User: The target is thioredoxin from Brachionus: MVVRKVNTINEFNSYLQNPTFKSTVVKFTAQWCGPCRIIQPYFEQLSCSYPSVQFLEVDVDHLPDIMNWAQVRAMPTFTVFKNCIKIQEMVGVDQNELHNLIRKFAF

The starting binder is a nanobody, numbered sequentially along its chain: QVQLVESGGGSVQAGGSLRLSCAASGSVRSLYTMAWFRQAPGKGREGVAVISSSIYYADAVKGRFTISQDNAKNTLYLQMNSLKPEDTAMYYCAATGYFVLRGYVFRPDLYKYWGQGTQVTVSS

Computed backbone of the complex, before any changes:
Amino acid sequence: MVVRKVNTINEFNSYLQNPTFKSTVVKFTAQWCGPCRIIQPYFEQLSCSYPSVQFLEVDVDHLPDIMNWAQVRAMPTFTVFKNCIKIQEMVGVDQNELHNLIRKFAF
Amino acid sequence: QVQLVESGGGSVQAGGSLRLSCAASGSVRSLYTMAWFRQAPGKGREGVAVISSSIYYADAVKGRFTISQDNAKNTLYLQMNSLKPEDTAMYYCAATGYFVLRGYVFRPDLYKYWGQGTQVTVSS
């Protein structure tokens, strides 16, 4: 299991600055979000398949400032960061779309 | 793939009531936000009522309209009471496969599936 839960804004910033990874994908989630739970096993499976990508999880109820900064409009949202800059996002639970997003930024 | 079909529109005098229905078919278990929008002639499409993580109403309809759905999520309803001529519009059922968040629930561009609409006409 390589998906990291983000606990603070400072921790989030530190993860985004980690030079070990080529890119970071952040799943924005909440406890009330059923589809967020449904897609979680696949998100975790992808984290094992693409070790060059950092996989993070942000709970929007606990970290609303990160949600607002990232302009999250719907749940779940998957956002790709590179060099601390948001470069692409996906909304929803389509597994093929999520796989394609991760694969695109794994190199 | 989801199909939405509205019914229950019609003509009614001011102060009357109508109940709109929206029958959903296809991959309905994947729908997490369902909504009613309306469009009056010469105006843009505006949000009326939304079921997402919570229920939301436009200010113009609060206390008069009630959105609901059955437990199977096959049918979305809009109970419209105390109708006014200003409520005259084409009413559309809309849905999408994610939870649309509070500040965005009335944005039509976030809804993937749309019905063809049902006309509501309220006369003075």
């Amino acid at each position: 299991m390589v998906v990291r839960k983000v606990n603070t804004i400072n921790e989030f910033n530190s993860y985004l600055q980690n030079p070990t990874f080529k890119s970071t994908v952040v799943k924005f989630t909440a406890q009330w979000c059923g589809p967020c739970r449904i897609i979680q096993p696949y998100f975790e499976q992808l984290s094992c398949s693409y070790p060059s990508v950092q996989f993070l999880e942000v709970d929007v109820d606990h970290l609303p400032d990160i949600m607002n900064w990232a302009q999250v409009r719907a749940m779940p949202t998957f956002t790709v960061f590179k060099n601390c800059i948001k470069i692409q996002e996906m909304v929803g639970v389509d597994q093929n779309e999520l796989h394609n997003l991760i694969r695109k930024f794994a190199f | 793939q989801v199909q939405l079909v509205e019914s229950g529109g019609g003509s009614v005098q001011a102060g009357g009531s109508l109940r709109l229905s929206c029958a959903a078919s296809g991959s309905v278990r994947s729908l997490y936000t369902m909504a009613w929008f309306r469009q009056a002639p010469g105006k843009g499409r505006e949000g009326v009522a939304v079921i997402s993580s919570s229920i939301y109403y436009a200010d113009a309809v609060k206390g008069r309209f009630t959105i609901s759905q059955d437990n199977a999520k096959n049918t979305l309803y809009l109970q419209m009471n105390s109708l006014k001529p200003e409520d005259t519009a084409m009413y559309y059922c809309a849905a999408t496969g994610y939870f649309v968040l509070r500040g965005y629930v009335f944005r039509p561009d976030l809804y993937k599936y749309w019905g063809q609409g049902t006309q509501v006409t309220v006369s003075s």

Model: All structures and binding outcomes discussed here come from a computational model, not from measurement.

User: What does L101Y, in the binder's CDR3, do?

Model: It is a predicted loss. In the parent, L101 nestles against the target's V72, R73, A74 and M75, and its backbone forms a hydrogen bond with the backbone of R73. With tyrosine there, the model cannot place the nanobody with confidence. A plausible reading is that this stretch of loop suits the size and shape of leucine better than a long, rigid ring. The starting design remains the parent.

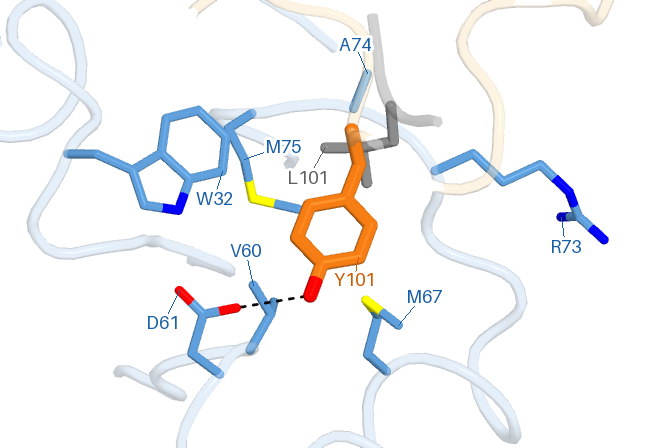
L101Y beside target residues including M67, R73, A74 and M75, with the old side chain in gray, the new one in orange and the target in blue. In every panel, a dashed line is a polar contact in that particular model; the description keeps to bonds found in a majority of the models.

User: What about R107N together with L110M, both in CDR3?

Model: Predicted binding is improved. The binder's R107 sits close to the target's R73, putting like charges together, whereas the neutral N107 makes no lasting contact with the target. At binder position 110, methionine leans against R73 just as leucine does. Relief of charge repulsion is a reasonable explanation, though the flexible methionine could also fit better, and the two effects cannot be separated. This mutant becomes the parent.

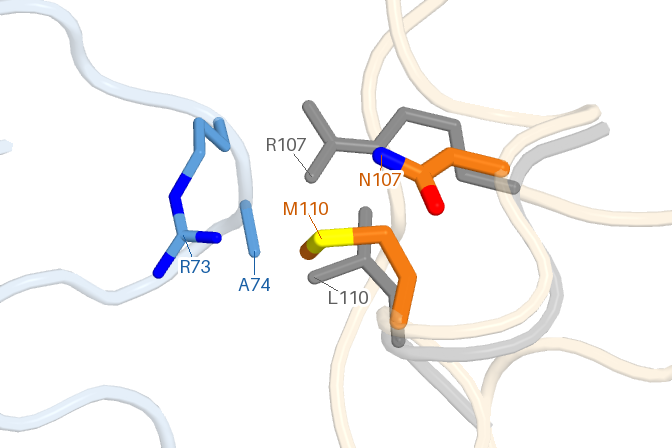
R107N and L110M, shown with the target's R73 and A74.

User: How does Y32F in CDR1 fare?

Model: The mutant is a poorer predicted binder. The binder's Y32 rests on P35, in a target helix, an example of the common pairing of an aromatic ring with proline. F32 keeps that contact, so the contacts do not explain the loss. Only the hydroxyl is missing, which suggests that it matters, although no target hydrogen bond is seen for it. Y32 stays.

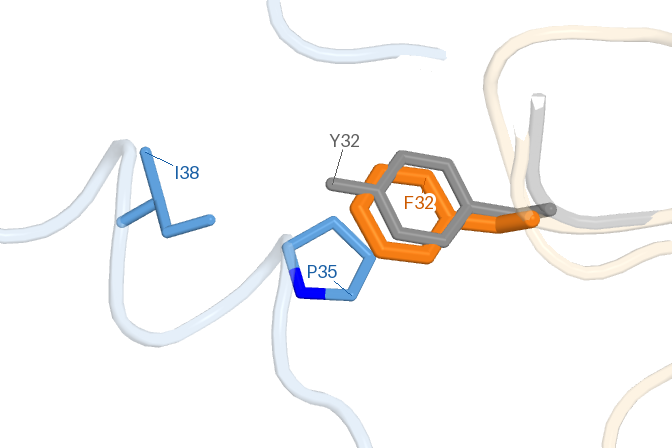
Y32F next to the target's P35 and I38.

User: And S53A in CDR2, combined with D109E in CDR3?

Model: Predicted binding is essentially unchanged. Serine and alanine at binder position 53 both touch the target's W32, so the serine hydroxyl appears dispensable there. At position 109, neither aspartate nor glutamate has a steady partner on the target, and the negative charge is preserved. Neither substitution is carried forward.

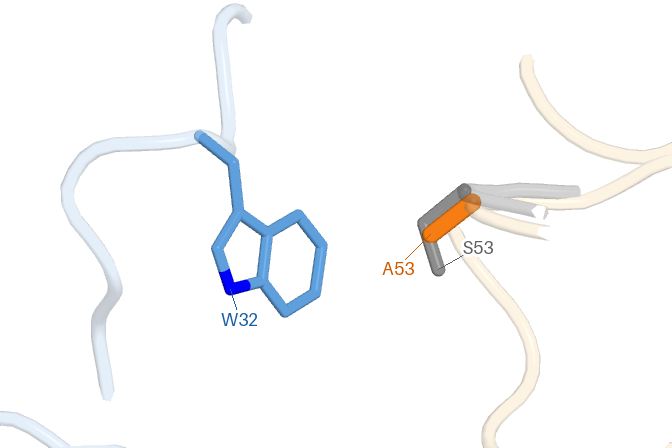
S53A alongside the target's W32.

User: What happens with Y32N in the binder?

Model: The model makes this mutant far less likely to bind. The parent's tyrosine ring lies against the target's P35, but with asparagine no reliable binding arrangement emerges. Asparagine is short and polar, and probably cannot cover the proline as a ring does. Since phenylalanine costs less, both the ring and its hydroxyl seem to contribute. The parent is kept.

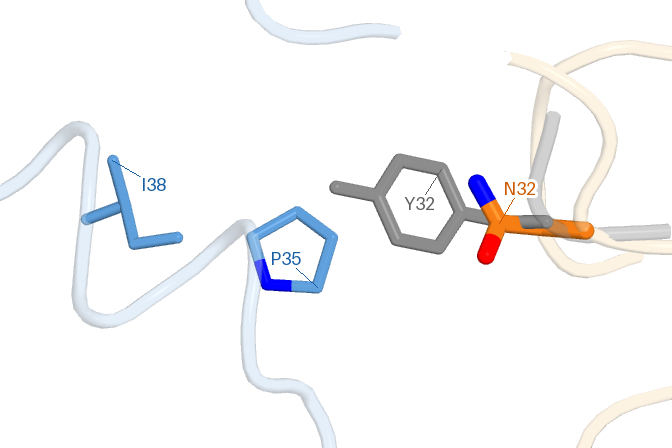
Y32N near the target's P35 and I38.

User: What is the result of pairing Y32Q with L101I?

Model: A large predicted loss. The parent touches the target's P35 through Y32 and the V72 to M75 segment through L101, while the mutant has no dependable placement. Glutamine removes the aromatic ring. Isoleucine is as hydrophobic as leucine but branches closer to the backbone, which might disturb the fit near the hydrogen bond to R73. Either could be responsible, and both are discarded.

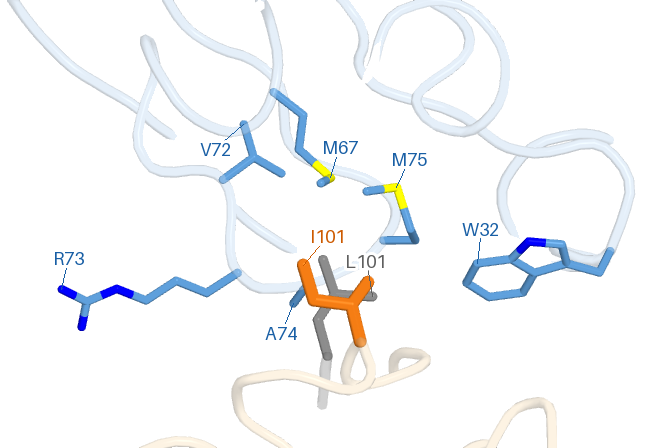
L101I among the target's W32, M67 and V72 to M75.

User: Suppose the binder carries Y32I and L101F.

Model: Predicted binding is sharply reduced, and the model settles on no convincing complex. Both new side chains are hydrophobic, but isoleucine lacks the flat face that Y32 offers the target's P35, and phenylalanine is bulkier than the leucine lying along V72 to M75. Hydrophobicity alone seems insufficient for at least one of these sites. The parent stands.

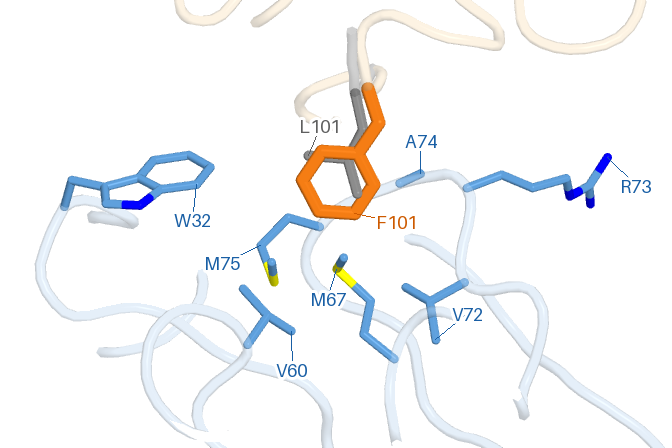
L101F with nearby target residues, including V60, M67 and V72 to M75.

User: How about L101F with Y104L, both in CDR3?

Model: This pair is predicted to be very harmful. In the parent, L101 and Y104 both contact the target's R73, and an aromatic ring like that of Y104 is a good general partner for arginine. The mutant's position on the target is too uncertain to read new contacts from. A ring at 101 is already unfavorable in L101Y, so this result cannot show how much Y104 matters by itself. Neither substitution is retained.

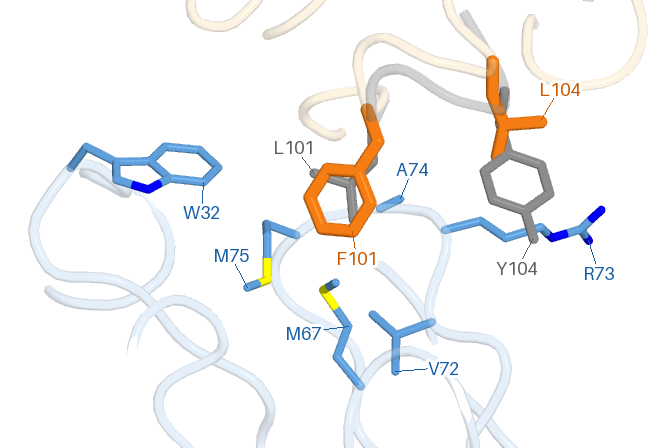
L101F and Y104L, drawn with the target's W32, M67 and V72 to M75.

User: What if the binder has isoleucine at both sites, Y32I and L101I?

Model: That gives a much poorer predicted binder. Where the parent holds the target's P35 with tyrosine and V72 to M75 with leucine, the mutant finds no trustworthy orientation. Swapping leucine for its isomer looks mild, but it comes with the loss of the ring at 32, which may be enough to account for the outcome. The parent does not change.

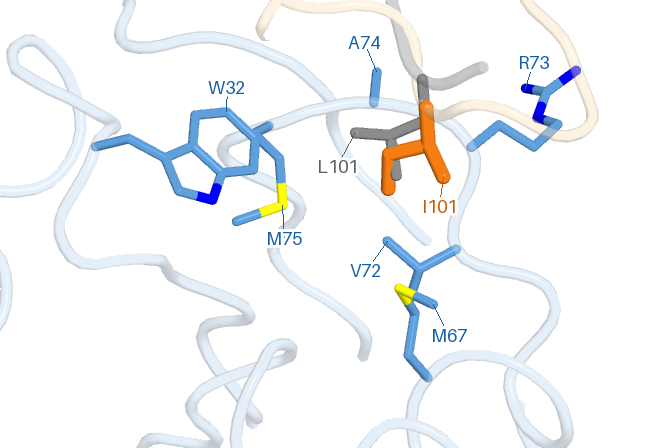
L101I facing the target's W32, M67 and V72 to M75.

User: What does F99N in CDR3 do?

Model: By the model, the mutant is much less likely to bind. The binder's F99 lies against the target's W32, C33 and P35, and its backbone is hydrogen bonded to the backbone of M75. With asparagine, the model no longer docks the nanobody convincingly. Asparagine could in principle make the same backbone bond, so the likely cause is the loss of a broad ring against this largely nonpolar patch. F99 remains in the parent.

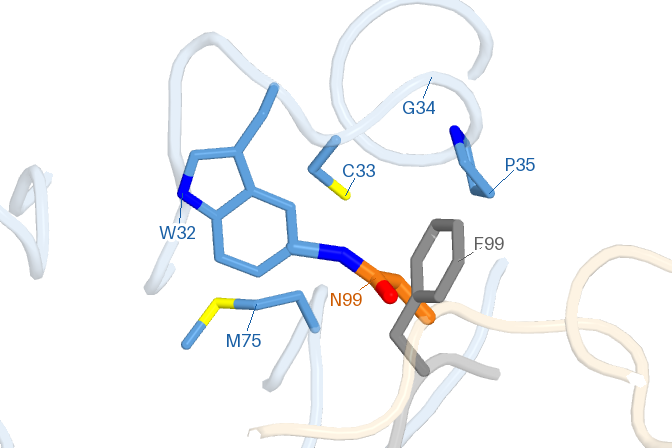
F99N beside the target's W32 to P35 and M75.

User: And F99Y?

Model: This one is a predicted gain. Y99 preserves the ring's contacts with the target's W32, C33 and P35, along with the backbone hydrogen bond to M75. That fits the idea that the site wants an aromatic side chain, but no new contact accounts for the benefit of the hydroxyl. F99Y joins R107N and L110M in the parent.

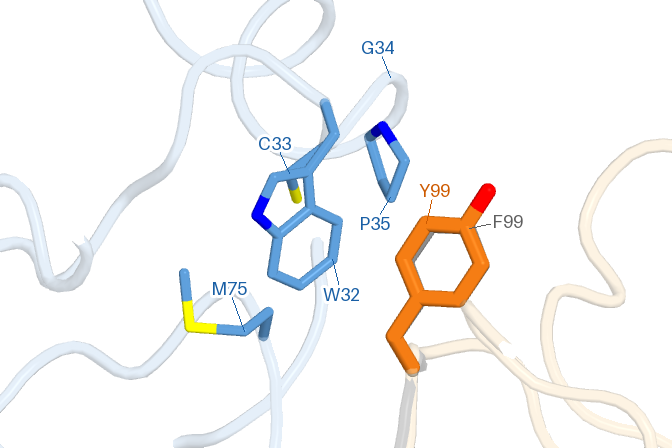
F99Y beside the target's W32 to P35 and M75.

User: What comes of S53Y in CDR2, with T96A and F106H in CDR3?

Model: Together they are predicted to be helpful. The binder's Y53 contacts the target's W32, as serine does, but offers the tryptophan a much larger, aromatic surface. Positions 96 and 106 have no persistent target contact before or after. Better packing at 53 is an appealing inference, yet the other substitutions could act by shaping CDR3, so none can take sole credit. All three are carried into the new parent.

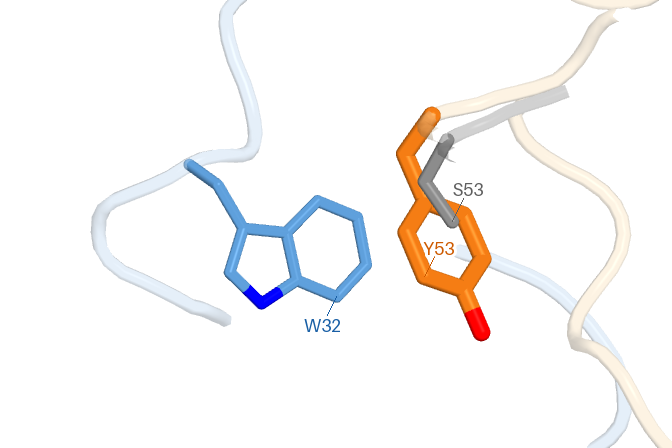
S53Y next to the target's W32.

User: How does the binder respond to Y32H plus L101T?

Model: Predicted binding falls steeply. H32 still touches the target's P35. T101 keeps the contacts with R73 and A74 and the backbone bond to R73, reaches M67, and adds hydrogen bonds to the backbone of V72 and R73. However, it gives up leucine's packing against V72 and M75, and the binder's Y98 loses touch with the target's G92. The added hydrogen bonds apparently do not make up for the altered packing, though the smaller ring at 32 may share the blame. The parent is retained.

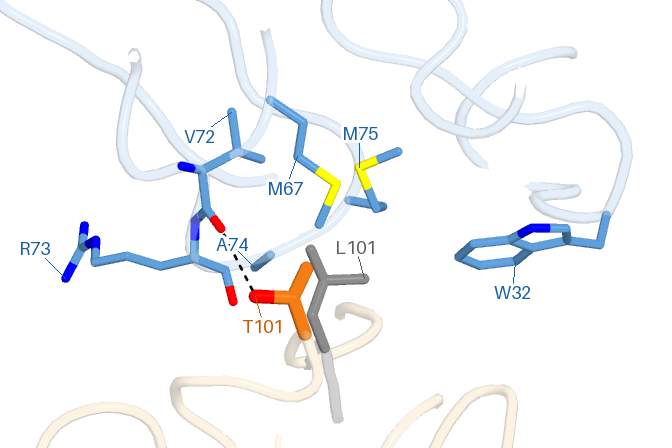
L101T surrounded by the target's W32, M67 and V72 to M75.

User: What about Y32F, Y53L and V100P together, one in each CDR?

Model: The combination is a large predicted loss. The binder's F32 contacts the target's I38 as well as P35, L53 still meets the target's W32, and P100 only grazes R73 and A74, as valine does. The telling change is next door, where the unaltered L101 loses contact with A74 and M75. Proline restricts the backbone and may shift this part of CDR3, but Y32F is unfavorable alone and Y53L removes a ring, so the cause is unresolved. None of these is adopted.

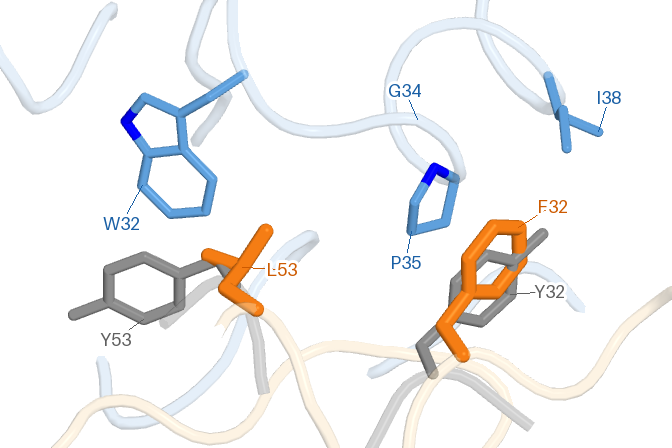
Y32F and Y53L, shown with the target's W32, G34, P35 and I38.

User: And a binder with Y32W, Y98I and L101N?

Model: It is far less likely to bind, according to the model, which offers no credible arrangement of the complex. Tryptophan enlarges the ring that meets the target's P35. Isoleucine replaces the ring of Y98, which in the parent spans the target's A74, V91 and G92. Asparagine puts a polar group where leucine makes hydrophobic contact with V72 to M75. Any of these could damage the fit, and the parent stays as it is.

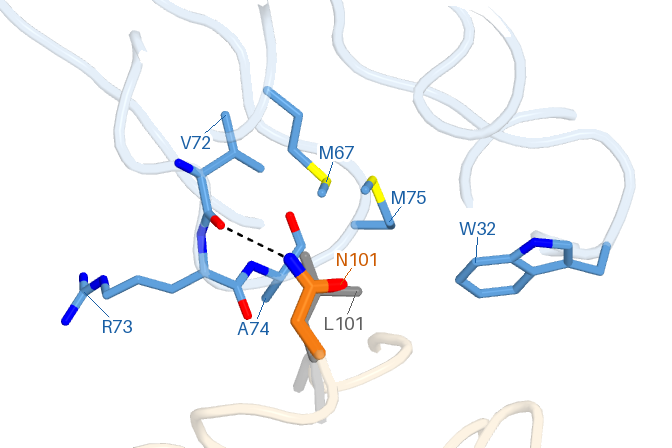
L101N with the target's W32, M67 and V72 to M75.

User: What do L101G and Y104K do?

Model: They greatly reduce predicted binding, leaving no well-defined placement on the target. Glycine removes the side chain that sits along the target's V72 to M75 and makes the binder's loop more flexible. Lysine replaces the ring beside the target's R73 with a positive charge. Lost packing and charge repulsion are both plausible causes, and the parent is kept.

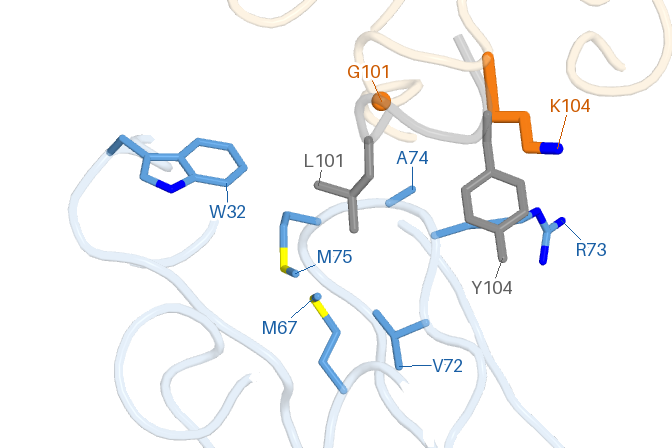
L101G and Y104K near the target's W32, M67 and V72 to M75.

User: Which design is best overall?

Model: The one carrying S53Y, T96A, F99Y, F106H, R107N and L110M. It is a far better predicted binder than the starting nanobody, and its interface is modelled with confidence.

Its sequence is: QVQLVESGGGSVQAGGSLRLSCAASGSVRSLYTMAWFRQAPGKGREGVAVISYSIYYADAVKGRFTISQDNAKNTLYLQMNSLKPEDTAMYYCAAAGYYVLRGYVHNPDMYKYWGQGTQVTVSS

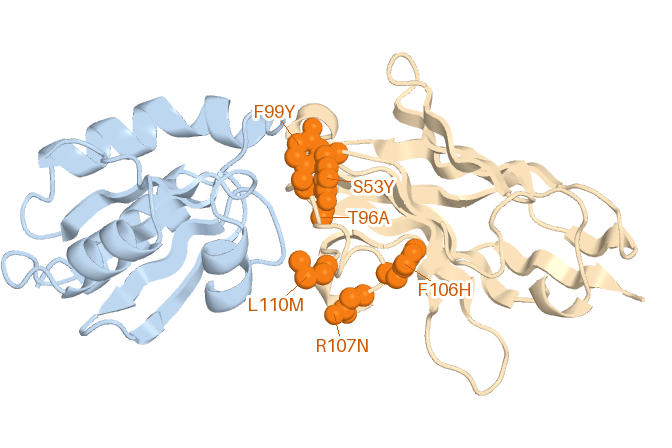
The whole final complex, with the target in pale blue, the binder in pale orange and the side chains that differ from the start as orange spheres.

User: What does this target want from a binder?

Model: The predictions favor aromatic rings against the target's W32, C33 and P35. Tyrosine is the best residue tried at binder positions 32 and 99, ahead of phenylalanine and far ahead of asparagine. Y53 also suits the target's W32, though its support comes from combined substitutions.

Along the target's V72 to M75, they favor leucine at binder position 101, with backbone hydrogen bonds from 101 to R73 and from 99 to M75. Every mutant replacing L101 is a poorer predicted binder, although only tyrosine is tried alone. Y98 covers the target's A74, V91 and G92, while Y104 and M110 flank R73, but their individual contributions are not isolated.

The predictions argue against small polar residues at 32 and 99 and against tyrosine at 101. More tentatively, they disfavor proline at 100 and positive charge near the target's R73, where the best design has a neutral N107.